Designing a minibinder for an acyl carrier protein

The target, an acyl carrier protein from Alphaproteobacteria: MENRIRDILSKVGRLPVPVGGIGIDDDLYDAGLSSLASVNVMLAIEQAFDIEFPDQLLTRRSFQTIRSLTGVVDALKSSAVSS

The starting binder, 94 residues long: DDEDEDDDLSKENFEEFIKDAIDDAQREFKRLKEIAKDGDYEEAIELLVELLEDLAVLYLLIERKKDKRPEFIFKLREIRREVIEFFKRIIRRR

In silico complex, binder last:
Amino acid sequence: MENRIRDILSKVGRLPVPVGGIGIDDDLYDAGLSSLASVNVMLAIEQAFDIEFPDQLLTRRSFQTIRSLTGVVDALKSSAVSS
Amino acid sequence: DDEDEDDDLSKENFEEFIKDAIDDAQREFKRLKEIAKDGDYEEAIELLVELLEDLAVLYLLIERKKDKRPEFIFKLREIRREVIEFFKRIIRRR
């Protein structure tokens, strides 16, 4: 899961540094992720994992770190599979 | 029973998320205007396409919400109009 998230960030996140140099707990916005880019990352994740982010998870905190984002996607994937 | 606090926080978080993205789009528009004024029209056109794609994504996100927030949609349409009109003026000026 994390590696797929990192791949999406590298392709759509418009980050000024390589994603491989970003630690799992590093603040993505401090690393250069913009709020506009985070919307594009969200859409790419929805397409890649066939999920939909609810309003409650469309927050800065969800996109704050690779760990947060991976955890949110994991939870949404589990819900989508069970339905 | 104050479950309404969590619901209000969710709406506030969504509004902040969208507002931050709109602010970023406006900053990108300022940047592309500077690039065009410097005469780098090919780069400015590439950034225009990118910006319009980003606005379309924001528009689709807002539209899929049941409470669509027409103020955000009006703002996005205004930005799109300004971006297109700016390029029309720059092409004509050359």
């Amino acid at each position: 899961m994390e590696n797929r998230i990192r791949d999406i960030l590298s392709k759509v996140g418009r980050l000024p540094v390589p994603v491989g140099g970003i630690g799992i707990d590093d603040d993505l916005y401090d690393a250069g992720l913009s709020s506009l880019a985070s919307v594009n990352v969200m859409l790419a994740i929805e397409q890649a994992f066939d999920i939909e982010f609810p309003d409650q998870l469309l927050t800065r905190r969800s996109f704050q770190t690779i760990r947060s984002l991976t955890g949110v996607v994991d939870a949404l994937k589990s819900s989508a599979v069970s339905s | 029973d104050d479950e309404d606090e969590d619901d209000d926080l969710s709406k506030e978080n969504f509004e902040e998320f969208i507002k931050d993205a709109i602010d970023d789009a406006q900053r990108e528009f300022k940047r592309l205007k500077e690039i065009a004024k410097d005469g780098d029209y090919e780069e400015a056109i590439e950034l225009l396409v990118e910006l319009l794609e980003d606005l379309a994504v924001l528009y689709l996100l807002i539209e899929r919400k049941k409470d669509k927030r027409p103020e955000f949609i009006f703002k996005l349409r205004e930005i799109r109009r300004e971006v297109i009109e700016f390029f029309k003026r720059i092409i004509r000026r050359r």

The site on the target is largely helical. L36, V39, M42, L43, L58 and F63 provide hydrophobic surface, with polar S35, S38, N40, Q56 and T59 and charged R14, E46, E52 and D55 around them. The binder lays its first two helices across this patch. All structures and outcomes here are computed, and none comes from an assay. Each mutant is built on, and compared with, the best design so far, the incumbent.

We begin in binder helix 2 with E50->W and L58->I. E50 rests against target R14, and the binder's L58 against target L36 and V39. The mutant is predicted to bind more weakly. The tryptophan still meets R14, but the isoleucine keeps only L36. Either the lost charge or the altered branching could be responsible.

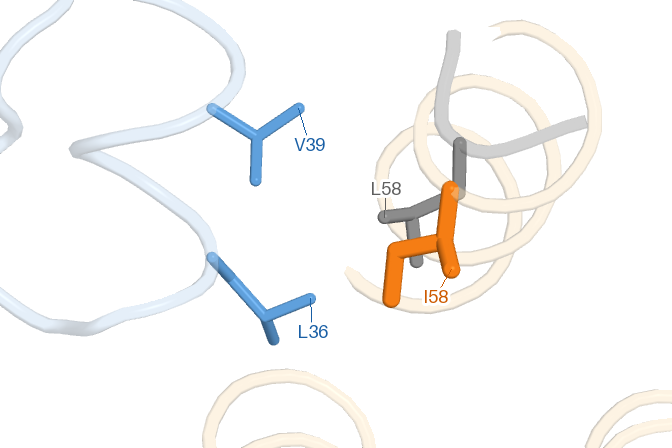
Binder L58->I beside target L36 and V39, with the old side chain gray, the new one orange and target residues blue. In every panel, a dashed line is a polar contact in that particular model; the description keeps to bonds found in a majority of the models.

The same L58->I now comes with A21->N, at a helix 1 alanine touching target L36. The calculation disfavors the pair and finds no reliable pose. Asparagine may be too polar beside a leucine, though the isoleucine, shared with the previous mutant, is also suspect.

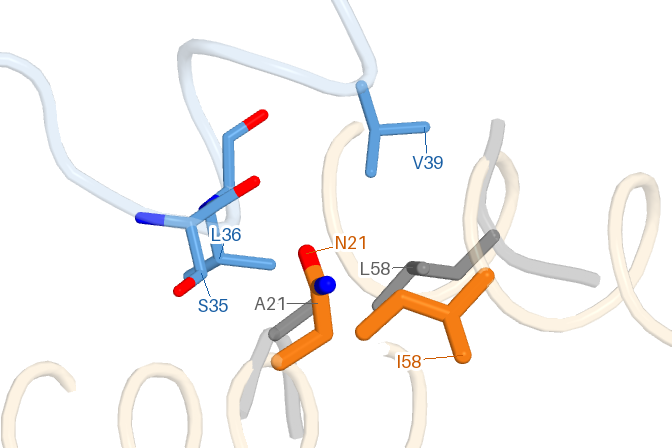
Binder A21->N and L58->I near target S35, L36 and V39.

Next come F17->Y and E50->D. F17, in helix 1, nestles among target S38, V39, L58, T59 and F63, while E50 lies against target R14. The pair is predicted to be neutral. Tyrosine keeps the ring's packing and adds a hydrogen bond to S38, while the shorter aspartate only grazes R14. Both may be tolerated, or their effects may cancel.

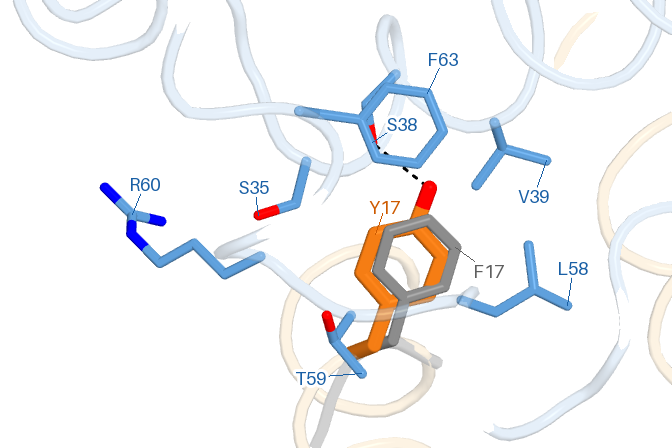
Binder F17->Y among target S38, V39, L58, T59 and F63.

F17->K replaces the same ring, together with D20->Q at a residue that just brushes target S35. Predicted binding is far weaker, and no dependable pose emerges. The likelier cause is the lysine, which puts a charge where an aromatic ring covered hydrophobic surface.

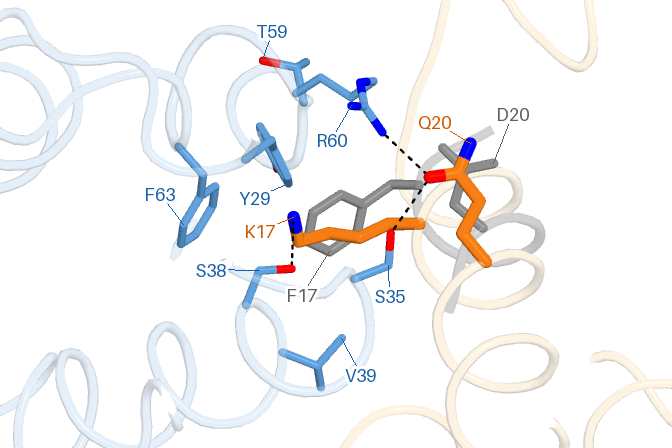
Binder F17->K and D20->Q near target S35, V39 and F63.

Another mutant pairs D20->E, beside target S35, with D54->A in helix 2. D54 forms a salt bridge with target R14, hydrogen bonds to N40 and touches L36. Predicted binding is about the same. The glutamate skims target S35 and R60, and alanine keeps only L36, suggesting that the aspartate's polar contacts are dispensable.

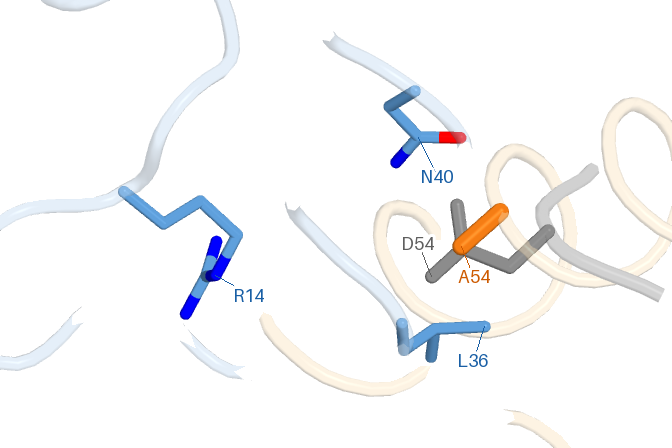
Binder D54->A facing target R14, L36 and N40.

D54->E and L58->Y enlarge the binder's neighboring contacts with target R14, L36, N40 and V39. The combination is predicted to be strongly deleterious. The model cannot place the binder with confidence; plausibly there is too little room over L36 and V39, though either change could be at fault.

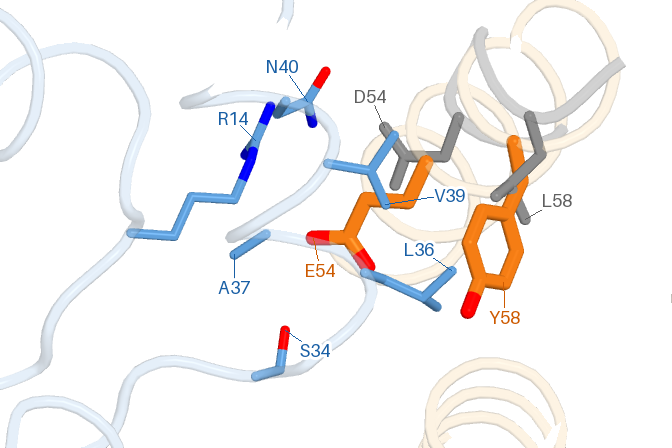
Binder D54->E and L58->Y near target R14, L36, V39 and N40.

D20->H and D54->S revisit the positions facing target S35 and target R14, L36 and N40, respectively. The calculation has no clear preference. Histidine hardly reaches S35, while serine retains L36 and the hydrogen bond to N40. Again the salt bridge to R14 seems expendable.

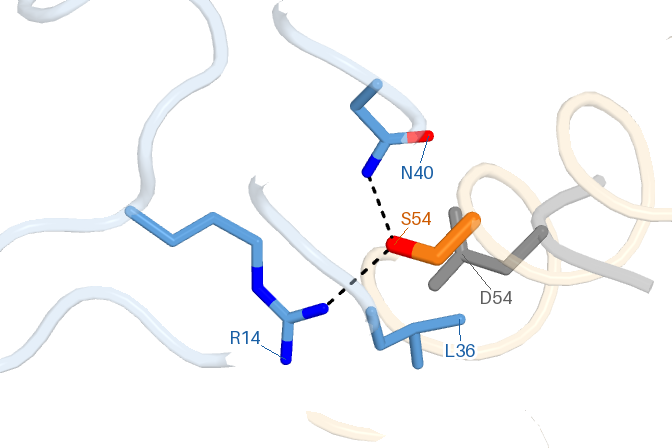
Binder D54->S beside target R14, L36 and N40.

R64->Y, made alone, replaces a helix 2 arginine that forms salt bridges with target E46 and E52. It is predicted to weaken binding, and the pose becomes uncertain. This acidic patch probably prefers a long, positive side chain to a neutral ring.

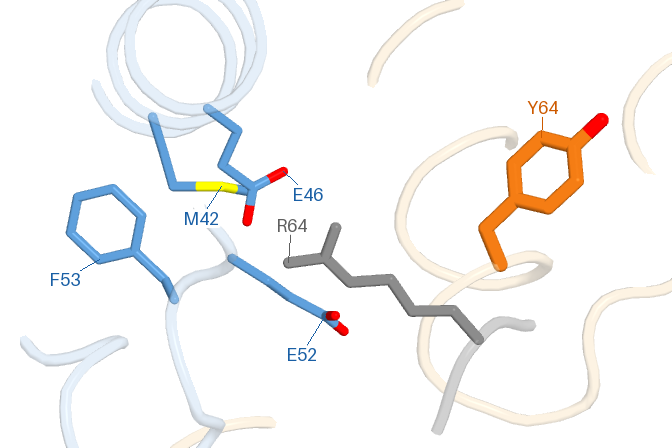
Binder R64->Y near target M42, E46 and E52.

E50->N removes the charge from the binder residue lying against target R14. The change is predicted to be neutral. Asparagine makes only glancing contact with R14, so the glutamate apparently contributes little.

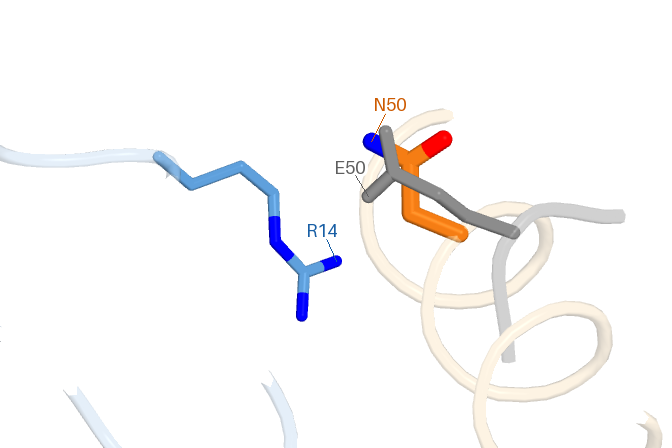
Binder E50->N next to target R14.

E5->P, at an N-terminal position with no steady target contact, accompanies D54->S at the contact with target R14, L36 and N40. Predicted binding is essentially unchanged. Proline stays clear of the target and serine again holds L36 and N40, consistent with a small residue sufficing there.

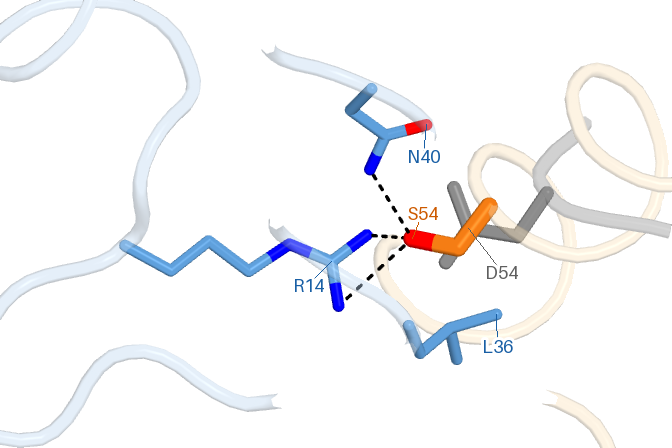
Binder D54->S with target R14, L36 and N40.

In helix 1, A21->M is combined with D24->V. A21 touches target L36, and D24 hydrogen bonds to the backbone of target S35 and L36. The calculation disfavors this mutant, leaving its pose unresolved. Valine's side chain cannot make those hydrogen bonds, and methionine may crowd L36, as asparagine may have done earlier.

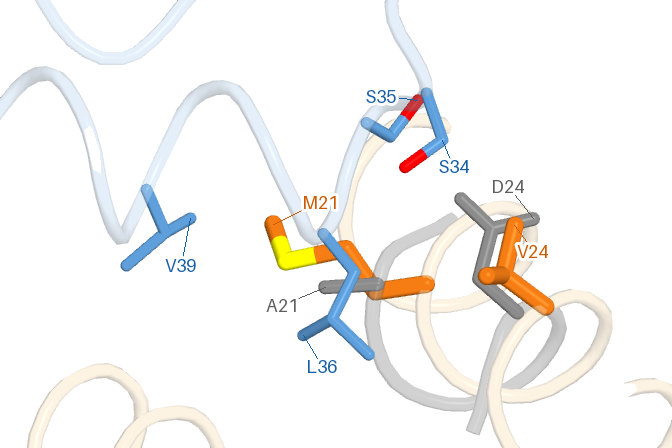
Binder A21->M and D24->V near target S35, L36 and V39.

D24->S alters the same backbone contact, alongside V57->N in helix 2, where valine sits against target V39 and L43. This mutant is predicted to bind more tightly and becomes the incumbent. Serine touches S35 and L36 and keeps a hydrogen bond to the L36 backbone. Asparagine gives up V39, stays on L43 and hydrogen bonds to target N40. Well-placed polar groups may explain the gain, but the two changes cannot be separated.

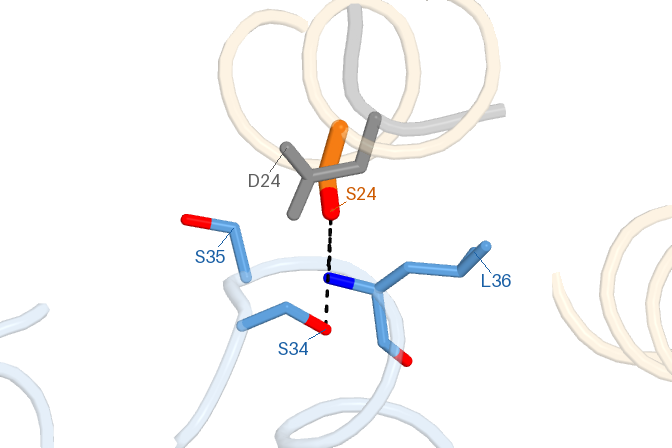
Binder D24->S beside target S34, S35 and L36.

On this background, E50->N again replaces the glutamate against target R14. The calculation is indifferent. Asparagine still lies against R14, reinforcing the impression that this position needs no charge.

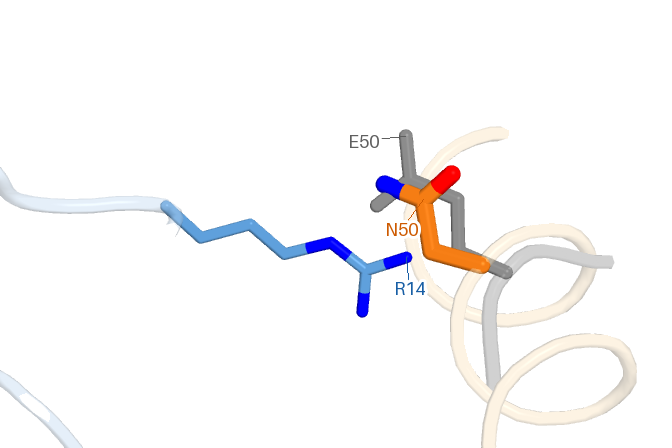
Binder E50->N against target R14.

D54->S, at the contact with target R14, L36 and N40, now joins L60->Y, at a helix 2 leucine with no steady target contact. The pair is predicted to be beneficial, and both are carried forward. Serine keeps L36 and N40, while tyrosine reaches target L43. Earlier mutants containing the serine were neutral, which points toward the ring's added packing, although tyrosine is not tested alone.

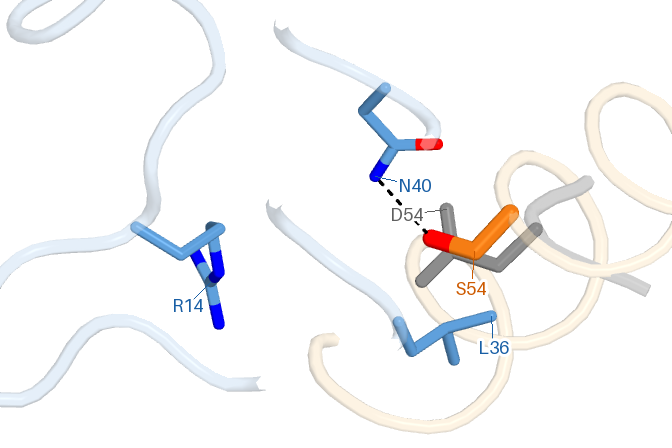
Binder D54->S facing target R14, L36 and N40.

N13->H changes a helix 1 residue that touches target T59. Predicted binding stays about level, and the incumbent stands. Histidine keeps T59, packs against target Q56 and hydrogen bonds to its backbone, so additional contacts need not bring a gain.

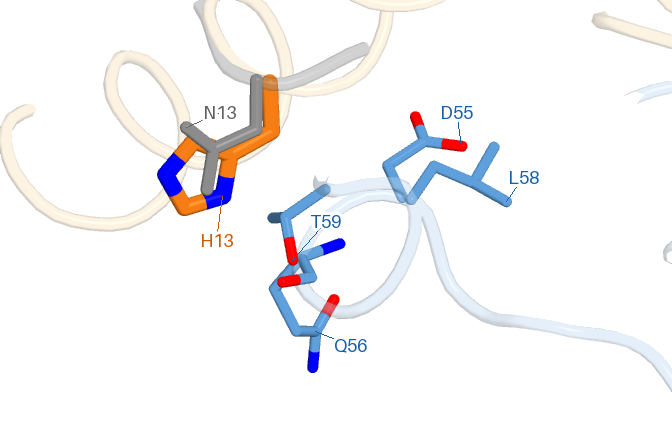
Binder N13->H near target Q56 and T59.

S10->L and A25->Y both add bulk to helix 1. In the incumbent, S10 touches target D55 and Q56, and A25 touches target L36. The mutant is predicted to bind more weakly. Leucine keeps only Q56, and tyrosine stays on L36. A greasy residue by D55 or crowding at L36 could be the cause, but the contacts do not settle it.

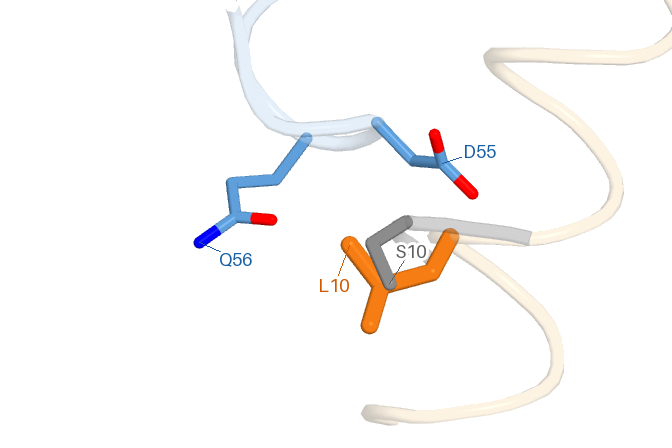
Binder S10->L beside target D55 and Q56.

N13->I, on its own, replaces the asparagine against target T59. The calculation favors it, and it becomes the incumbent. Isoleucine trades T59 for target Q56. Histidine also reached Q56 without a predicted gain, so the benefit may come from the nonpolar side chain itself; the contacts alone do not explain it.

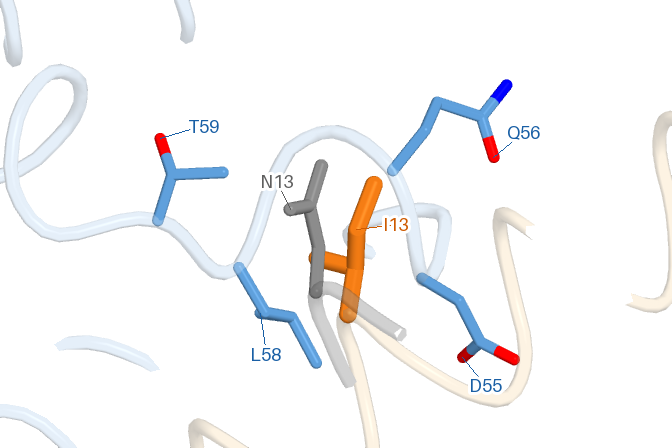
Binder N13->I near target Q56 and T59.

The best design carries N13->I, D24->S, D54->S, V57->N and L60->Y. It is predicted to bind far more tightly than the start, with a confidently modelled interface.

Its sequence: DDEDEDDDLSKEIFEEFIKDAIDSAQREFKRLKEIAKDGDYEEAIELLVELLESLANLYYLIERKKDKRPEFIFKLREIRREVIEFFKRIIRRR

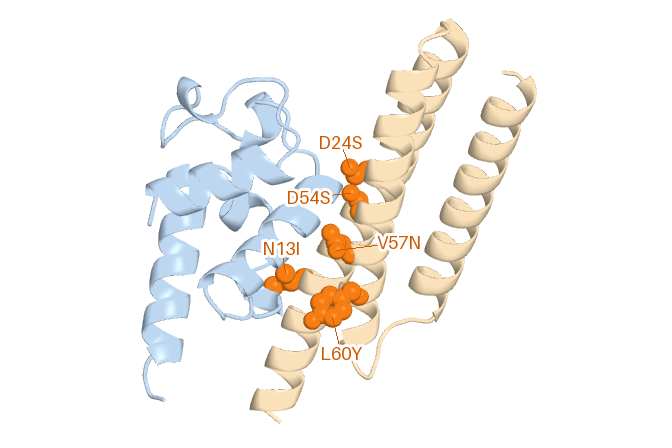
The final complex, with the target pale blue, the binder pale orange and side chains that differ from the start as orange spheres.

For this target, the predictions favor a hydrophobic center with closely fitted polar groups around it. The binder's aromatic F17 covers target V39, L58 and F63, and binder F14, L58 and L61 extend the packing over target L58, V39 and M42, respectively. Small residues at binder positions 21, 24, 25 and 54 surround target L36, with S24 hydrogen bonding to its backbone. Binder S54 and N57 hydrogen bond to target N40, binder Y60 lies on target L43, and nonpolar I13 meets target Q56. At the acidic edge, binder R64 pairs with target E46, and binder K65 with target D55. Binder E28 and E50 form salt bridges with target R14 in the final model, although charge at 50 and 54 appears optional.

The clearest thing to avoid is trading R64 for an aromatic ring. Evidence from paired changes also argues against a charge at binder position 17, isoleucine or tyrosine at 58, loss of hydrogen bonding at 24, and larger side chains around target L36.